Engineer: The target is a DUF6314 domain-containing protein from Paracoccaceae, possibly just one domain of it: MTAPQALSDFLGTWDIERRIDSDRPGQGGRFRGTATISARESGALYHEKGRLMLPDGTGFLAERRYHWSADGTGGIAVRFDDGRPFHRIGLGAPGARDDHLCAADMYRVAYGFSRWPLWQSRWQVTGPAKDYLMVSDYRRSAASDLS

The starting design is a nanobody: QVQLVESGGGLVQAGGSLRLSCAASGRTSEIGAFGWFRQAPGKEREIVGAIRLRGRDKYYADSVRGRVTISRDYAQNTVYLQMNSLKPEDTAVYYCAAGEGEFFFGPLFEEGYYYWGQGTQVTVSS

Folding the sequences together gives this model.
């Protein structure tokens, strides 16, 4: 039950429970789904898919992809689908933090690994028109889907 | 500064398929998301689906879940809406929209879209 030491510790399928909290209209919600972290030639593909629910009960199928790769310094480089840098996950400790500035908006992430293989990401997003906290709880799926 | 032109609408029988296209031109580097909306006669305009360009986030309304796919051709600045298993209730004017996509669920709301196409009619007969 120790913190992850390598990208390979993340491989597999994860159940996600996510909440998005904000006082601003239209910026809250809940998401339930899965993330599959699958080995590739140079790193892994992070692919999440699930259902997003807004406070008024409106629901959406939502999915997103990132590329994860070992960065040679004991961490994971997370990149957008087009290869541009997004952020880094430092490994070997109970948590990791990073920032990503996009225009006038600041995306601050904190990862929590102290209850591994239960783990969490927290995104604080602030900017002129944005102010929300997105918390995602991950747990290994009970059954692995190999298809 | 961005122009969006929809095409691919028309008359189709129930159960059929259509592929809508949205060609973007002008200052497209400002675009972070594309959305497909529809408005049926006498109803409010509603989102069908959206794609956030960074991270390739995709969103599909429950009313069309499993029947539509959004894709993008980066070389032609074109976004597609593939619609399958069409039903008479899918009859509507379909609009392509473009805007900022930096916000995780921002592409779900009309307020995040600054550029809109003129619309293309889809009619599904029984």
């Amino acid at each position: 039950m120790t913190a992850p030491q390598a990208l390979s510790d993340f491989l597999g399928t994860w159940d996600i429970e996510r909440r998005i909290d904000s006082d601003r209209p239209g910026q809250g919600g809940r998401f339930r789904g899965t993330a599959t972290i699958s080995a590739r030639e140079s790193g892994a593909l992070y692919h999440e898919k699930g259902r997003l629910m807004l406070p008024d009960g409106t629901g959406f199928l939502a999915e997103r992809r990132y590329h994860w790769s070992a960065d040679g310094t004991g961490g994971i480089a997370v990149r957008f689908d087009d290869g541009r840098p997004f952020h880094r996950i430092g490994l070997g400790a109970p948590g990791a933090r990073d920032d990503h500035l996009c225009a006038a908006d600041m995306y601050r992430v904190a990862y929590g690994f102290s209850r591994w293989p239960l783990w969490q990401s927290r995104w604080q997003v602030t900017g002129p028109a944005k102010d929300y906290l997105m918390v995602s709880d991950y747990r290994r799926s009970a059954a692995s889907d190999l298809s | 500064q961005v122009q969006l032109v929809e095409s691919g609408g028309g008359l189709v029988q129930a159960g059929g398929s259509l592929r809508l296209s949205c060609a973007a031109s002008g200052r497209t580097s400002e675009i972070g998301a594309f959305g497909w909306f529809r408005q049926a006669p006498g109803k409010e305009r509603e989102i069908v689906g959206a794609i956030r360009l960074r991270g390739r986030d995709k969103y599909y309304a429950d009313s069309v879940r499993g029947r539509v796919t959004i894709s993008r051709d980066y070389a032609q600045n074109t976004v597609y809406l593939q619609m399958n298993s069409l039903k008479p209730e899918d009859t509507a004017v379909y609009y392509c929209a473009a805007g900022e996509g930096e916000f995780f669920f921002g592409p779900l709301f009309e307020e995040g879209y600054y550029y809109w196409g003129q619309g293309t009619q889809v009619t599904v007969s029984s």

How does it sit?

Analyst: All structures and effects here are computed predictions, with no experimental confirmation. Numbering is sequential along each chain, not by an antibody scheme.

Binder K58, Y60 and D62 form backbone hydrogen bonds with E63, L61 and G59 along a target strand. Binder R56 and D62 make salt bridges with target D81 and R51. In CDR3, F104, F105, L108 and F109 cover a largely hydrophobic patch including target I20, L52, L54, F60 and M134.

Engineer: What does G55K do in CDR2?

Analyst: G55 only grazes target R65 and D81. The predicted effect is negative, and the variant cannot be placed reliably on the target. The loop may need glycine's small size or flexibility.

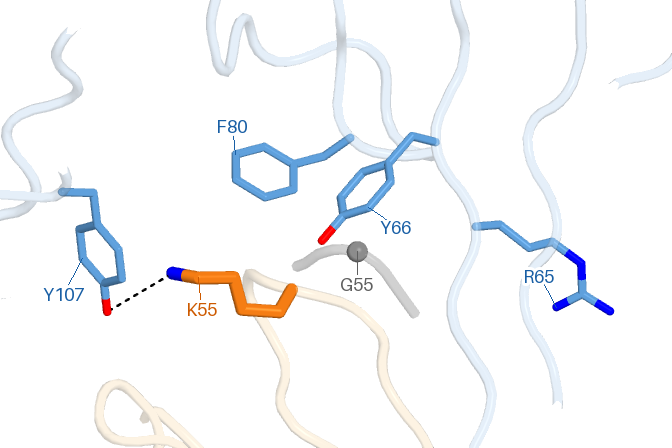
G55K near target R65, Y66, F80 and Y107, with the old side chain gray, the new one orange and target residues blue. Dashes in these pictures mark polar contacts in a single prediction; a bond that most other predictions lack is treated as absent in the text.

Engineer: And R54Q, K58W and E102S together?

Analyst: R54 rests against target F80 and R84, and K58 pairs with target E63's backbone. E102, in CDR3, contacts target C102 and forms a salt bridge with K130. The result is a predicted loss. With no dependable structure and no change isolated, the cause stays open.

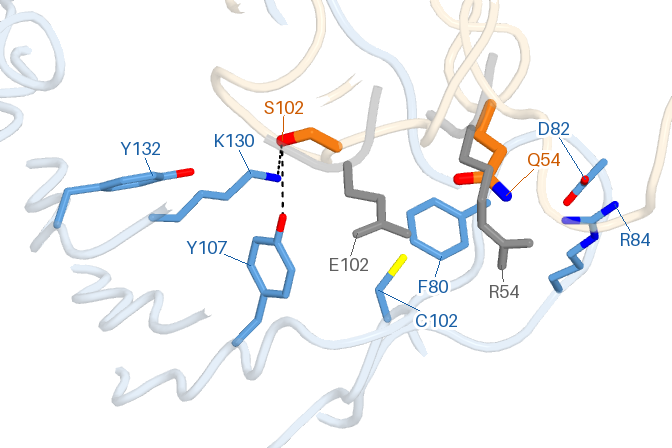
E102S and R54Q with target F80, R84, C102 and K130.

Engineer: What about L108F?

Analyst: L108 lies against target L52 and F60. Predicted affinity is lower, and the binding geometry becomes uncertain. An aromatic ring may be too bulky for the space leucine fills.

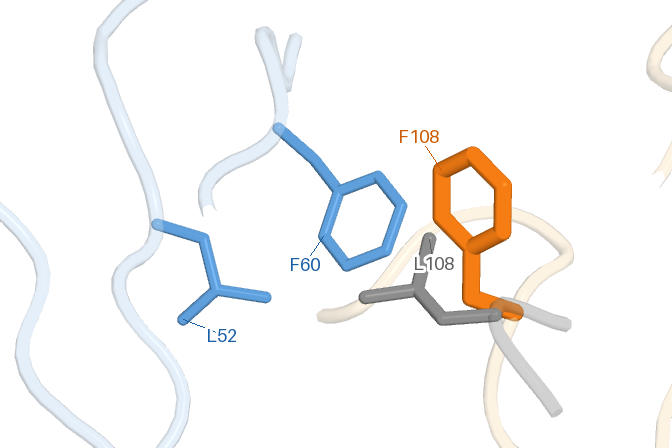
L108F beside target L52 and F60.

Engineer: How do R54I, K58L and F105W fare?

Analyst: R54 meets target F80 and the like-charged R84, K58 bonds to target E63, and F105 touches target I20 and Q27. Predicted affinity is about the same, so the starting design remains the parent. Those contacts persist, and W105 also reaches target L52. Position 58 may tolerate leucine because its hydrogen bonding uses the backbone.

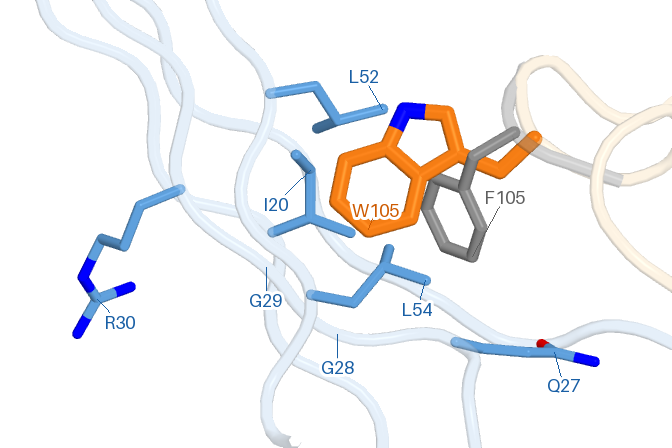
F105W among target I20, Q27 and L52.

Engineer: What happens with D57F?

Analyst: D57, in CDR2, leans on target R64. The predicted effect is neutral, and the change is not kept. F57 retains that contact and adds target Y66, suggesting the negative charge is dispensable.

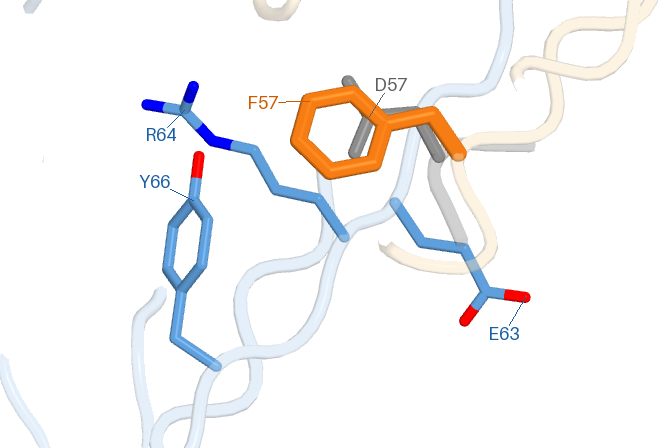
D57F with target E63, R64 and Y66.

Engineer: And R54K, Y59N and F109G?

Analyst: R54 contacts target F80 and R84, Y59 covers target A62, and F109 meets target G26 and L54. The combination is computed to be unfavorable and yields no trustworthy placement. Removing the aromatic rings may cost packing, but no single change can be blamed.

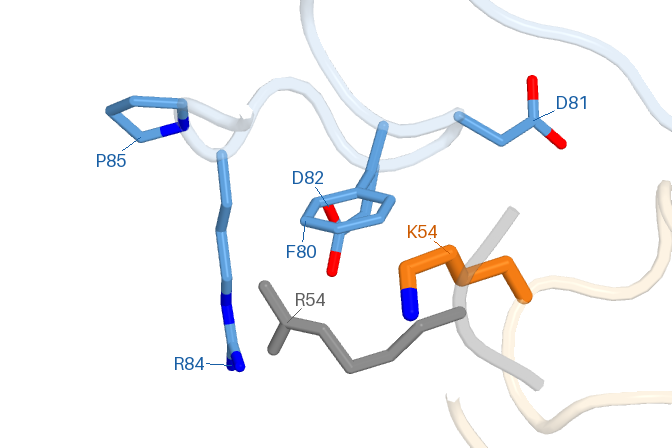
R54K, laid onto the parent's pose, near target F80, D81 and R84.

Engineer: What about E102G alone?

Analyst: E102 touches target C102 and pairs with K130, but also lies near the target's negative D105. This is a predicted gain, and the variant becomes the parent. G102 only brushes target Y107 and K130, while binder F104 picks up target Y132. Relief of charge repulsion, or a freer loop, may outweigh the lost salt bridge.

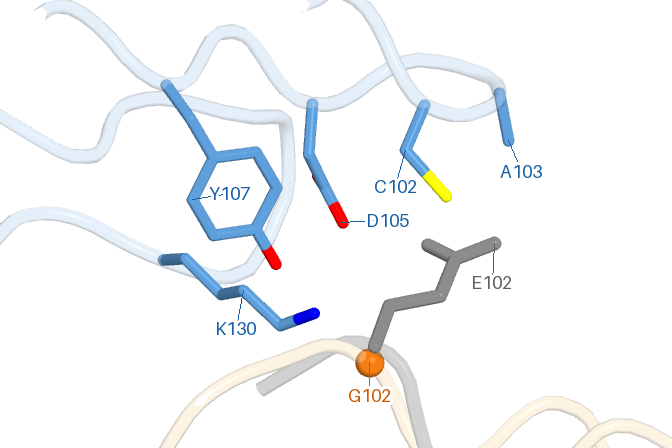
E102G near target C102, D105, Y107 and K130.

Engineer: What does Y59G do?

Analyst: Y59 sits over target A62, within the paired strand. The predicted loss is large. G59 scarcely reaches target L61 and A62, so the ring probably supplies packing that supports the backbone pairing. Glycine may also loosen the strand.

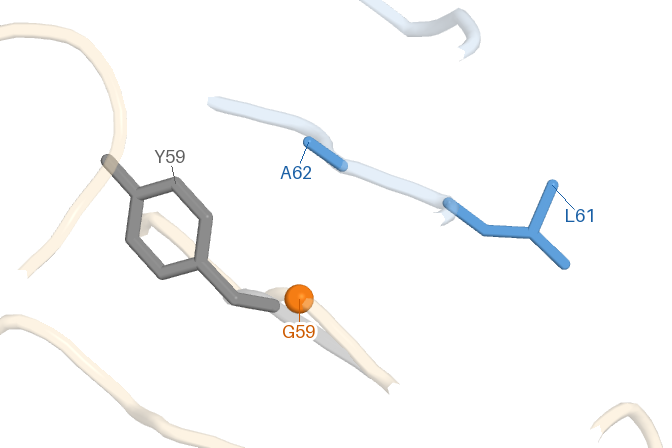
Y59G beside target L61 and A62.

Engineer: And F105Q?

Analyst: In this parent, F105 contacts target I20 and L52. The predicted effect is positive, and the change is carried forward. Q105 keeps target I20, touches Y132 and hydrogen-bonds to the backbone of Q27. Glutamine seems suited to this border between hydrophobic strand residues and a loop with an available backbone.

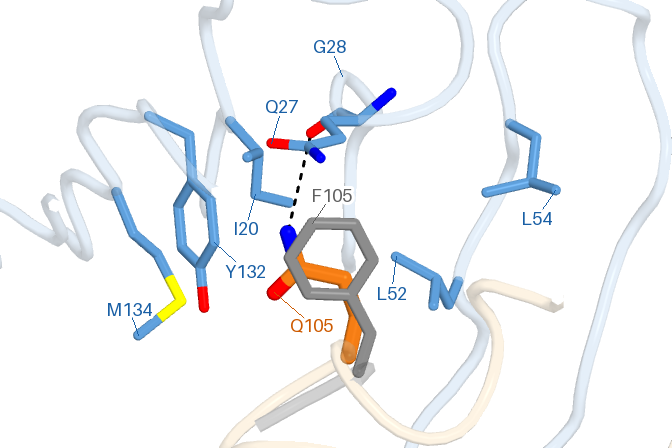
F105Q among target I20, Q27, L52 and Y132.

Engineer: How does D57T compare?

Analyst: D57 still rests on target R64. Predicted affinity is much lower. T57 keeps that contact, while binder F109 loses target Q27 and binder Y59 gains target L52, which hardly explains so large a drop. Since phenylalanine is tolerated in the starting design, threonine's branching near the backbone is a likelier cause than lost charge.

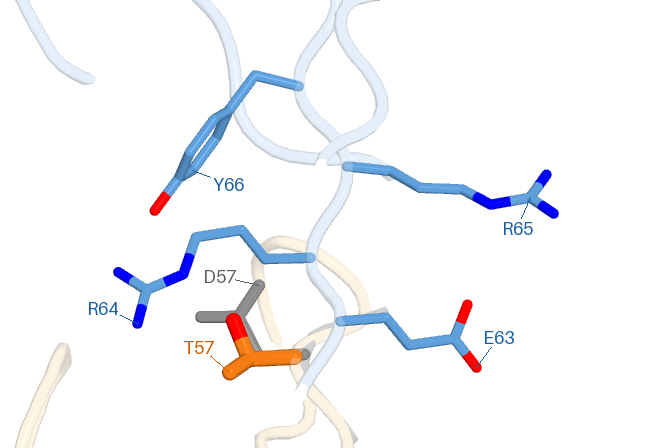
D57T with target E63, R64, R65 and Y66.

Engineer: What about F109Y?

Analyst: F109 now lies against target Q27. The change is computed to be unfavorable. Y109 sits against target G26 and L54 instead, perhaps because the added hydroxyl does not fit the former position.

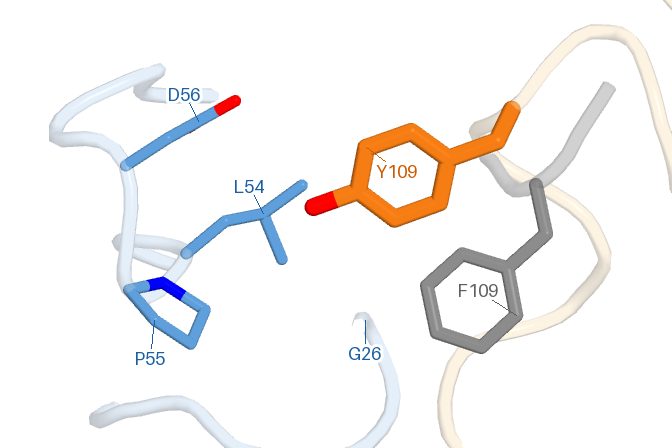
F109Y near target G26 and L54, with the parent laid onto the new pose.

Engineer: And G55S, F103E and L108P together?

Analyst: G55 skims target F80 and D81. F103, in CDR3, nestles among target F80, F86, H100, C102 and Y107, and L108 covers target L52 and F60. The predicted effect is negative. S55 touches target F80 and E103 hydrogen-bonds to target H100, but P108 makes no lasting contact, and Q105 loses target I20 and its bond to Q27. Proline may distort CDR3, though its effect is not isolated.

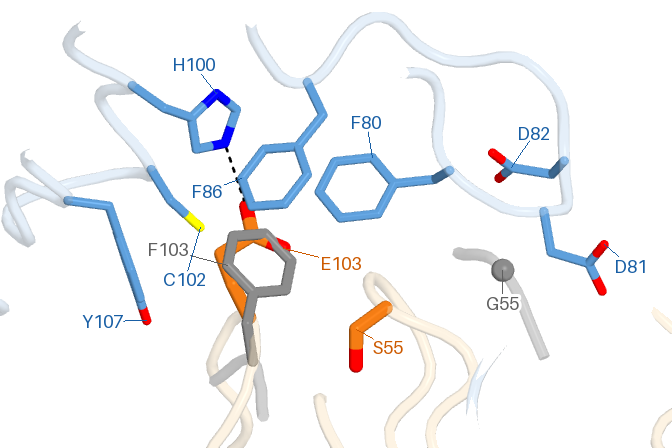
F103E and G55S with target F80, D81, H100 and Y107.

Engineer: What does G55Y do alone?

Analyst: G55 has only faint contact with target F80 and D81. There is a large predicted loss. Y55 settles against target F80, but binder F104 loses target R64, and Q105 again loses target I20 and its Q27 bond. A side chain here may shift the binder and dislodge CDR3, consistent with the lysine and serine variants.

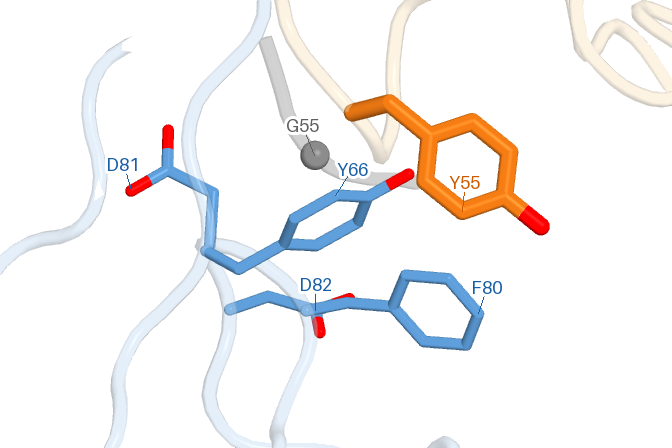
G55Y near target Y66, F80, D81 and D82.

Engineer: How about G101R, F103S and G112N, all in CDR3?

Analyst: G101 grazes target K130, F103 occupies the site around target F80 and Y107, and G112 has no stable partner. Predicted affinity is higher, making this variant the parent. R101 just reaches target F80, S103 touches target Y132, and N112 hydrogen-bonds to target R24 and Q27. Binder E100 also gains a salt bridge with target R24. These polar links may more than repay the lost aromatic packing, but the credit belongs to the set.

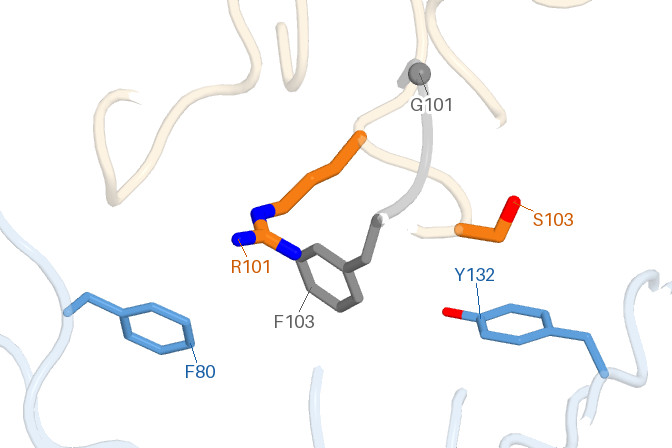
F103S and G101R near target F80 and Y132, with the previous parent laid onto the new pose.

Engineer: And Q105F in this setting?

Analyst: Q105 contacts target I20, Q27, G28 and L52 and bonds to Q27's backbone. The reversal brings a predicted loss. F105 spreads onto target G29, R30 and L54, but its ring cannot make that bond, and binder N112 loses its own bond to target Q27. Hydrogen bonding appears to matter more here than broader packing.

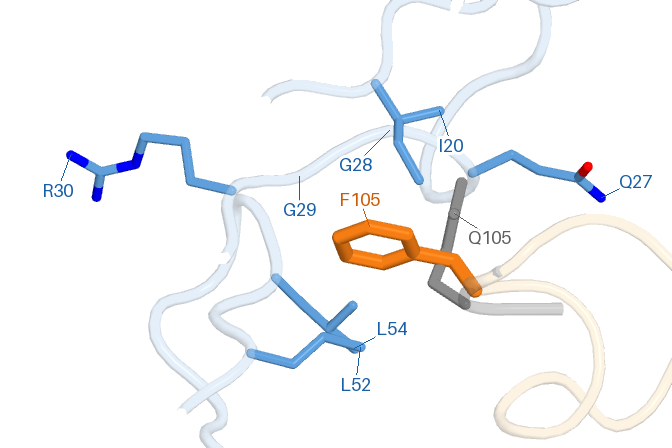
Q105F among target I20, Q27, G28, R30 and L52.

Engineer: Which design comes out best, and what does this target want?

Analyst: The best carries G101R, E102G, F103S, F105Q and G112N, with a large predicted gain over the start and a confidently modelled interface: QVQLVESGGGLVQAGGSLRLSCAASGRTSEIGAFGWFRQAPGKEREIVGAIRLRGRDKYYADSVRGRVTISRDYAQNTVYLQMNSLKPEDTAVYYCAAGERGSFQGPLFEENYYYWGQGTQVTVSS

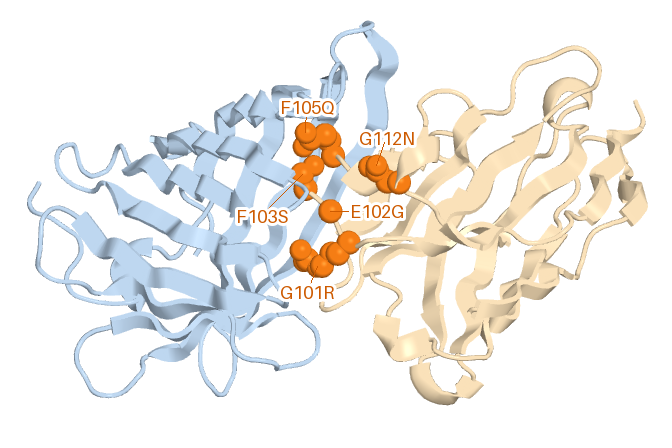
The final complex, with the target pale blue, the binder pale orange and side chains that differ from the start as orange spheres.

Analyst: The predictions favor a binder that pairs its backbone at 58, 60 and 62 with the target strand from G59 to E63, supported by binder Y59 and salt bridges from R56 and D62. Binder F104, L108 and F109 supply hydrophobic cover for the patch around target I20, L52, L54 and F60.

Beside the target's R24 and Q27 loop, they favor polar partners: glutamine at binder 105, plus E100 and N112, though support for those comes from a combined change. Glycine is preferred over glutamate at 102, near target D105, and over every replacement tried at 55.

They disfavor removing the ring at binder 59, threonine at 57, phenylalanine at 105 or 108, tyrosine at 109 and, less certainly, proline at 108.